Side-chain swaps in a nanobody against Immunity protein 35

The site considered here on Immunity protein 35 from Pelagibius litoralis poses a mixed chemical problem. Its strands, loops and helix place leucines and aromatic rings beside acidic groups, so a binder faces both surfaces that shed water readily and charges that are costly to bury.

Target sequence: MPHDPKILERLRDATAALTRLERGEEPSPEELKAAPKLDWWYLTEHHGALALGGVVTGHPTLPEGAHIYTSCLLWVAEDQRAARTLSRFYRLGTPLDDVLATKN

Starting nanobody: QVQLVESGGGLVQAGDSLRVSCAGSGFTFRNANLGWFRQAPGKEREFVASIGILNIKFYADSVRGRFTISRDNAESMMYLQMNSLKPEDTAVYYCAAGKFRRRFVGNEEEYQYWGQGTQVTVSS

Modelled complex:
């Protein structure tokens, strides 16, 4: 499992975000603007934790269009257009299941 | 021993609403991917809706906008609210549960446990 040298900071940030989200607040416009987008996304298990897989754009450190697995998935918006992982918010585009359903 | 028990089926008229329920026992309900499938006479069983661990939902195109899937982990219940019912919705409705493994959630192979079904009949 990759080490996260900023794990305590990420945990504090994620806890603050989840507290707001559990009260029914939406992610702020700034949070969504900064968020990378996942397309062809799917729910998976990665390093023993619930995660999203998908193709990313706008990630701060990863190449455009790379396939990734996120850190631990903590929250998904009711409309399924946003998610929060341990590390950050993601905007969610087309789920993989929708692509696979049209191929049959 | 895992059990899934559907209830709430019945005879209704086109345009009516109906809610079917699924009670689960014998497994860790909150960790399961859950789904509804249906089978009309003479047809193959087909996917209706699924709900995952973080309430991630998918619907078959034929029911999208009319049906709503939900779960109550505290009571170990899953529900399917069916609005604007059509005669084409007539089928036996099955509750299904599977251990999380990513694949296409509309595929029956993703679900290891199945209920006995509840009949929904929609007359014109």

All structures and binding changes described here are computed, not measured. Numbering is sequential along each chain and follows no antibody scheme. Swaps are always in the binder, and target residues are identified as such. At the start, I53, L54, I56 and F58 of the CDR2 loop cover a largely hydrophobic patch, K57 pairs with target E78, and CDR3 contributes F100 and F104.

If G106→R is introduced, the predicted verdict for binding is improvement. Glycine has no stable contact, whereas arginine forms salt bridges with target D97 and D98, hydrogen bonds to the D97 backbone and rests against target A101. Charge pairing with this acidic helix probably explains the gain, and R106 is carried forward.

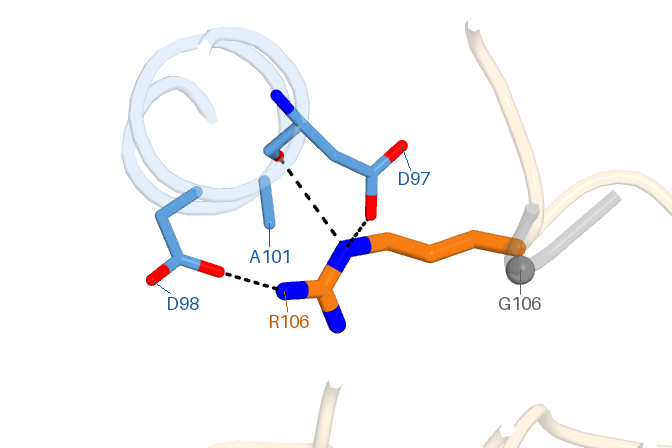
G106→R beside target D97, D98 and A101, with the old residue gray, the new one orange and the target's residues blue. Here and below, any dashes link polar atoms that lie close in one sampled model; the description keeps to bonds found in a majority of the models.

When L54→Y + K57→M is introduced, modelled binding is greatly weakened. L54 had lain against target L50 and L73, and K57 had made a backbone hydrogen bond with target Q80. The variant cannot be placed reliably, so the contacts do not reveal which swap is responsible. Neither is kept.

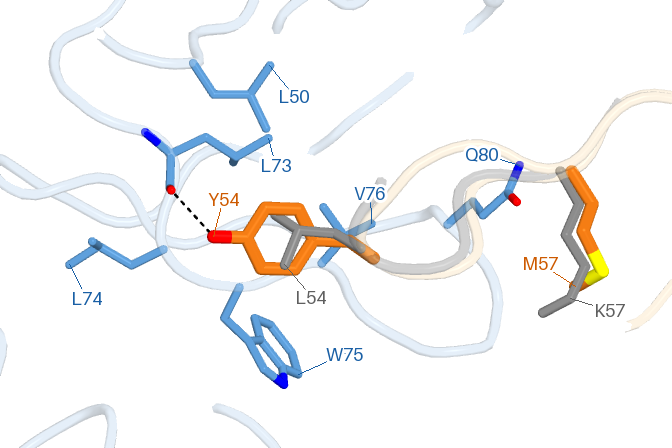
L54→Y + K57→M with target L50, L73 to V76 and Q80.

In terms of predicted binding, N55→I is a large step backward. The asparagine only grazes target Q80, and the variant has no dependable placement, so contacts explain little. A branched side chain may disfavor the turn that CDR2 needs. N55 stays.

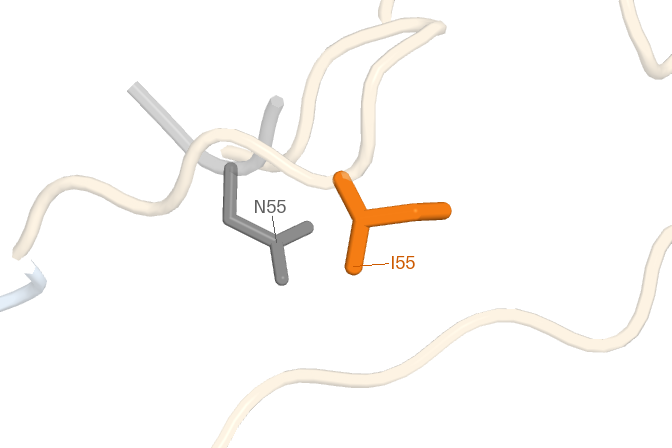
N55→I, with no target residue close enough to be drawn.

When R102→K is applied, binding is expected to persist about unchanged. Arginine brushes target L43 and T44, and lysine makes no lasting contact, suggesting that there is little to lose here. R102 is retained.

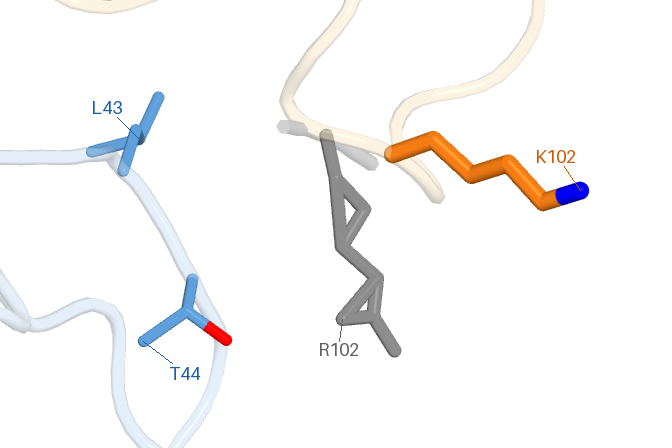
R102→K with target L43 and T44.

Against the best design so far, I53→P likely wins on predicted binding. Isoleucine only just reaches target L43 and L50, while proline settles against both. Its compact ring may fit these leucines more closely while also stiffening the loop. P53 is adopted.

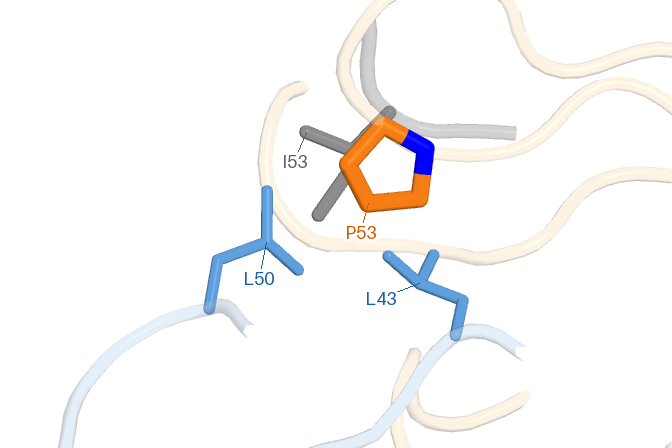
I53→P with target L43 and L50.

If F58→M + R103→N is introduced, the computed verdict is impairment. Methionine keeps the phenylalanine's contacts with target W41 and P95 but loses D97. Asparagine lies against target Y42, where arginine had loosely touched Y42, L43, L96 and D97. Losing the flat ring may matter, but the two effects are not separated, and both swaps are dropped.

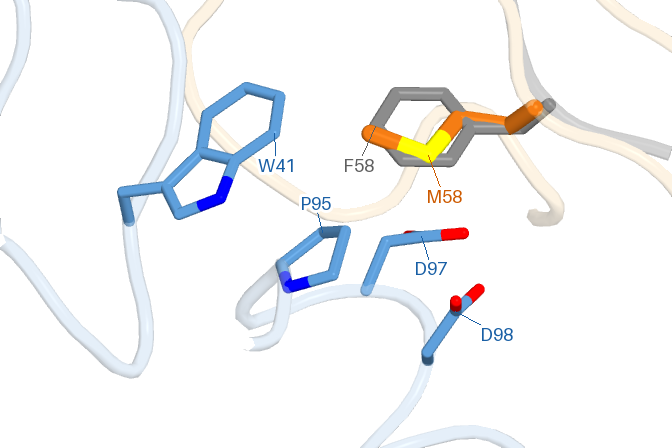
F58→M with target W41, P95, D97 and D98.

When I56→Y + F100→R is introduced, predicted binding is sharply weakened. Tyrosine still meets target W41 and L43 but exchanges V76 for Q80. Arginine trades the phenylalanine's packing against target T44, E45 and L50 for a salt bridge to E45, and binder P53 loses target L43. The new charge pair apparently cannot repay the combined loss of nonpolar contact, and the variant is discarded.

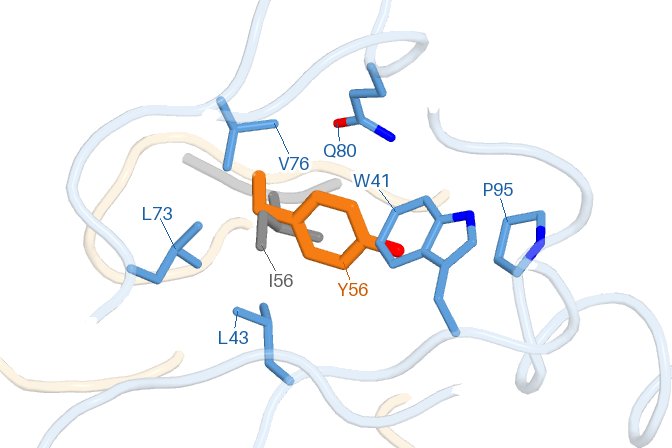
I56→Y with target W41, L43, L73, V76, Q80 and P95.

In terms of modelled binding, G52→Q is an improvement. Glutamine reaches target L43, where glycine offered no persistent contact, although binder L54 slips off target V76. Its methylene groups plausibly help cover the leucine. Q52 is carried forward.

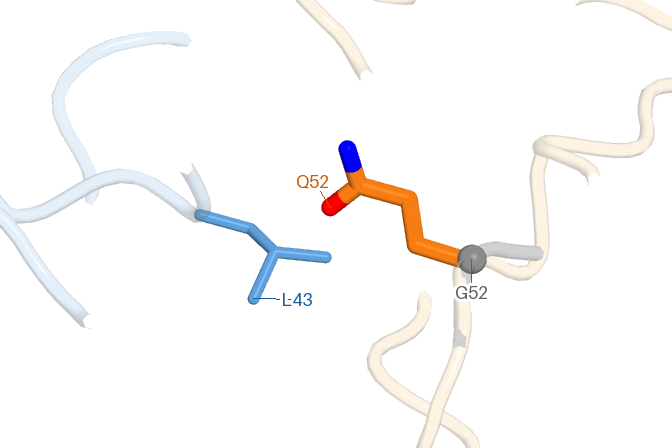
G52→Q with target L43.

When R101→S is applied, computed binding stays about the same. Both residues merely skim target L43, so the long charged side chain seems to contribute little in this arrangement. R101 remains.

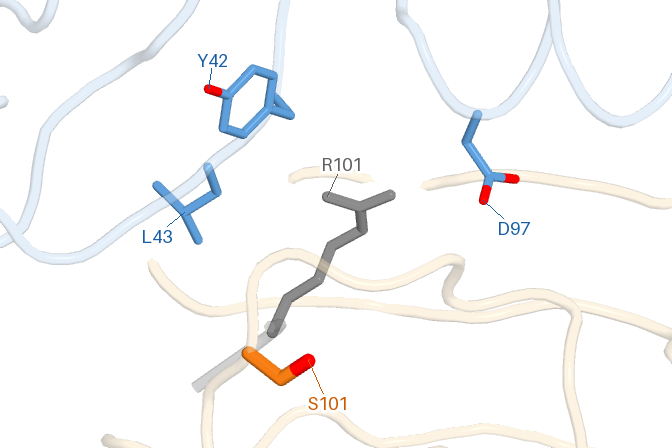
R101→S with target Y42, L43 and D97.

Against the best design so far, R106→N likely loses on predicted binding. The salt bridge to target D98 and the contact with A101 give way to a faint touch on D97, and binder P53 loses target L50. A short neutral amide appears unable to replace arginine's reach and charge, so R106 stays.

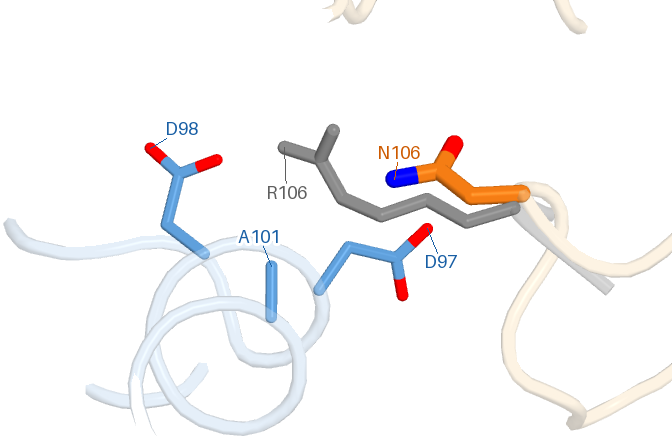
R106→N with target D97, D98 and A101.

If R102→H is introduced, the predicted verdict is essentially no change. Histidine leans on target Y42, while arginine now has no regular partner, but the added contact brings no clear benefit. As with lysine, the position seems tolerant, and R102 is kept.

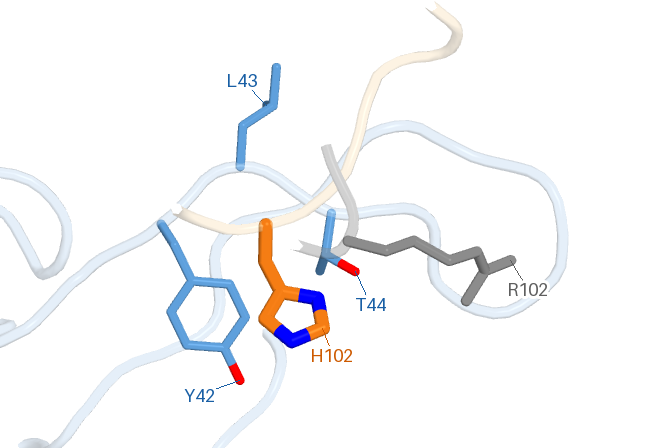
R102→H with target Y42, L43 and T44, the old binder laid onto the new pose.

When P53→I + R106→G is introduced, modelled binding is weakened. Isoleucine contacts target L50 but not L43, glycine gives up target D98 and A101, and binder F100 loses target L50. This reverses two swaps that each helped alone, though their shares of the loss are unknown. P53 and R106 remain.

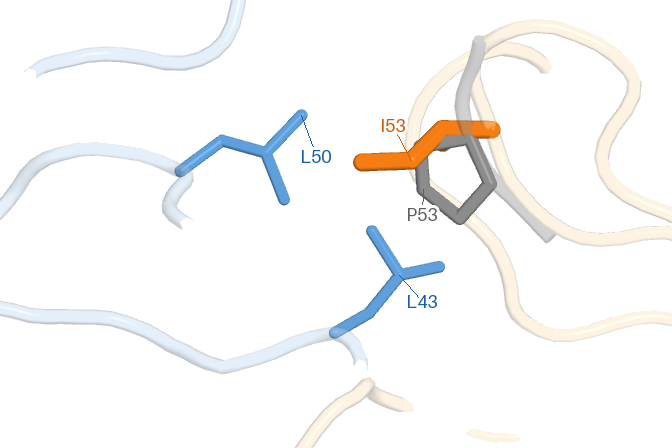
P53→I with target L43 and L50.

In terms of predicted binding, R103→P + F104→R is an improvement. Proline replaces an unengaged arginine and nestles against target Y42, L96 and L100. At position 104, phenylalanine had touched target D97 and L100, whereas arginine keeps L100 and makes a backbone hydrogen bond with D97. Elsewhere, binder R101 gains target T44, E45 and L50, while binder F100 loses the latter two and P53 loses L50. The gain may reflect a reseating of CDR3 and cannot be assigned to one swap. Both are adopted.

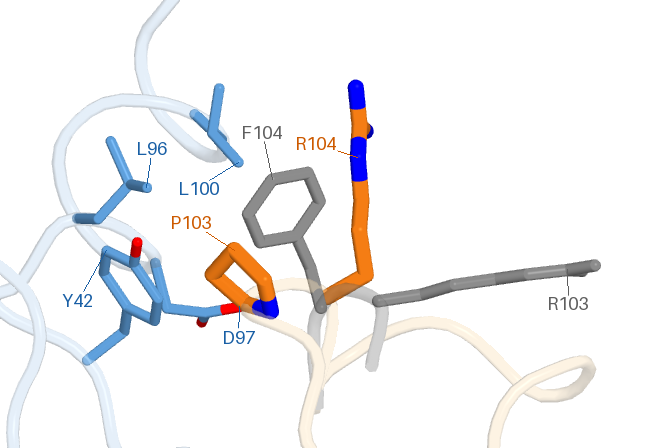
R103→P + F104→R with target Y42, L96, D97 and L100.

When P53→L + L54→R is applied, binding is expected to weaken greatly. Proline had met target L43, and leucine target L50, L73 and L74, but the variant finds no credible position. A charge among those leucines, a looser loop or both could be responsible. Neither swap is kept.

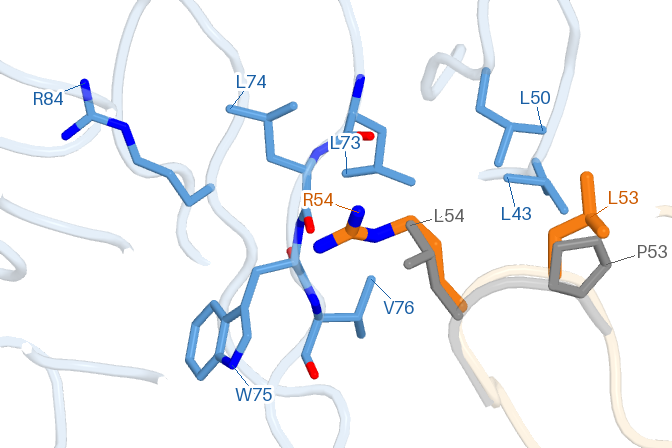
P53→L + L54→R with target L43, L50, L73 to V76 and R84, the variant laid onto the earlier design's pose.

Against the best design so far, F58→L likely loses on predicted binding, and by a wide margin. Leucine keeps target D97 but loses P95. CDR3 also shifts, with R101 leaving target T44, E45 and L50 as F100 meets target L43 and T44. The aromatic ring may help seat the whole binder, which would also fit the methionine variant. F58 stays.

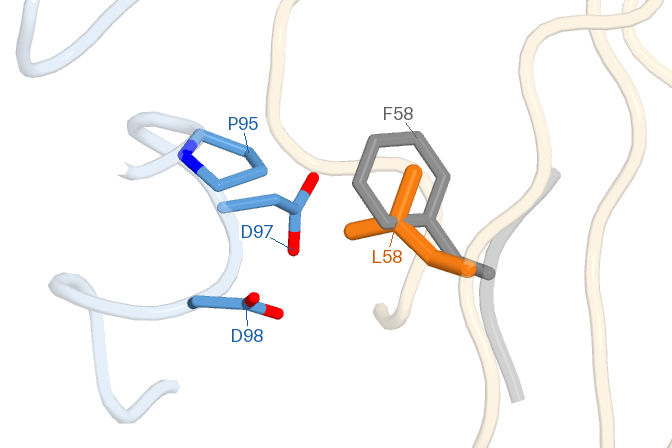
F58→L with target P95, D97 and D98.

If R101→H is introduced, the computed verdict is little change. Histidine preserves the contacts with target T44, E45 and L50 and adds L43, but the E45 salt bridge disappears and binder P103 loses target L100. Gains and losses may cancel, and R101 is retained.

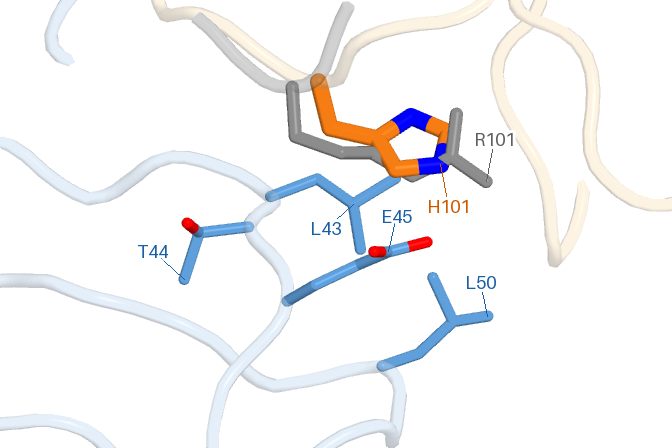
R101→H with target L43, T44, E45 and L50.

When L54→W is introduced, predicted binding is severely weakened. Tryptophan keeps target L73 and L74 and adds W75 and V76, but leaves L50. Binder F58 gains target D98 and R106 bonds to the target D97 backbone, while R101 loses packing against target E45. The contacts alone do not explain so large a drop. The site may resist bulk, as the tyrosine and arginine variants also suggest, and L54 stays.

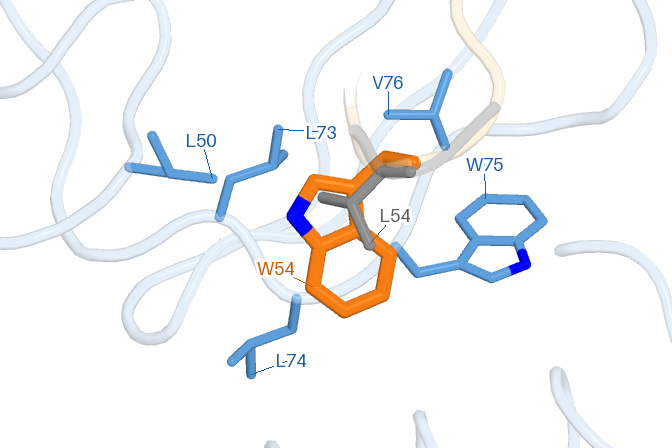
L54→W with target L50 and L73 to V76.

The best design overall carries G52→Q + I53→P + R103→P + F104→R + G106→R. It is predicted to bind far better than the starting nanobody, with a confidently modelled interface.

Final sequence: QVQLVESGGGLVQAGDSLRVSCAGSGFTFRNANLGWFRQAPGKEREFVASIQPLNIKFYADSVRGRFTISRDNAESMMYLQMNSLKPEDTAVYYCAAGKFRRPRVRNEEEYQYWGQGTQVTVSS

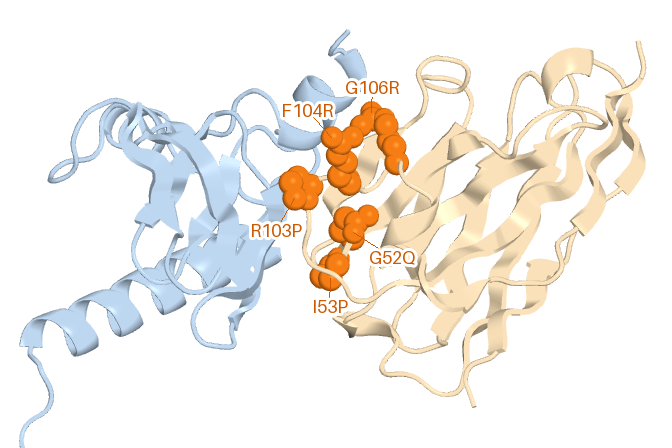
The whole final complex, with the target pale blue, the binder pale orange and side chains that differ from the start as orange spheres.

The predictions favor a binder that fits the target's hydrophobic strands closely and offers positive charge to its acidic helix. In CDR2, that means Q52 and a compact P53 on target L43, a medium-sized aliphatic L54 among target L50, L73 and L74, I56 against target W41, L43 and V76, and an aromatic F58 over target P95, with K57 pairing with target E78. In CDR3, they favor P103 and R104 together near target L100, V105 hydrogen bonded through the backbone to target D97, and a long cationic R106 at target D97 and D98. Binder positions 101 and 102 tolerate the swaps tried. The predictions disfavor isoleucine at 55, a nonaromatic residue at 58, a short neutral one at 106 and tryptophan at 54. Tyrosine or arginine at 54, tyrosine at 56 and arginine at 100 are also suspect, though each appears only alongside another swap.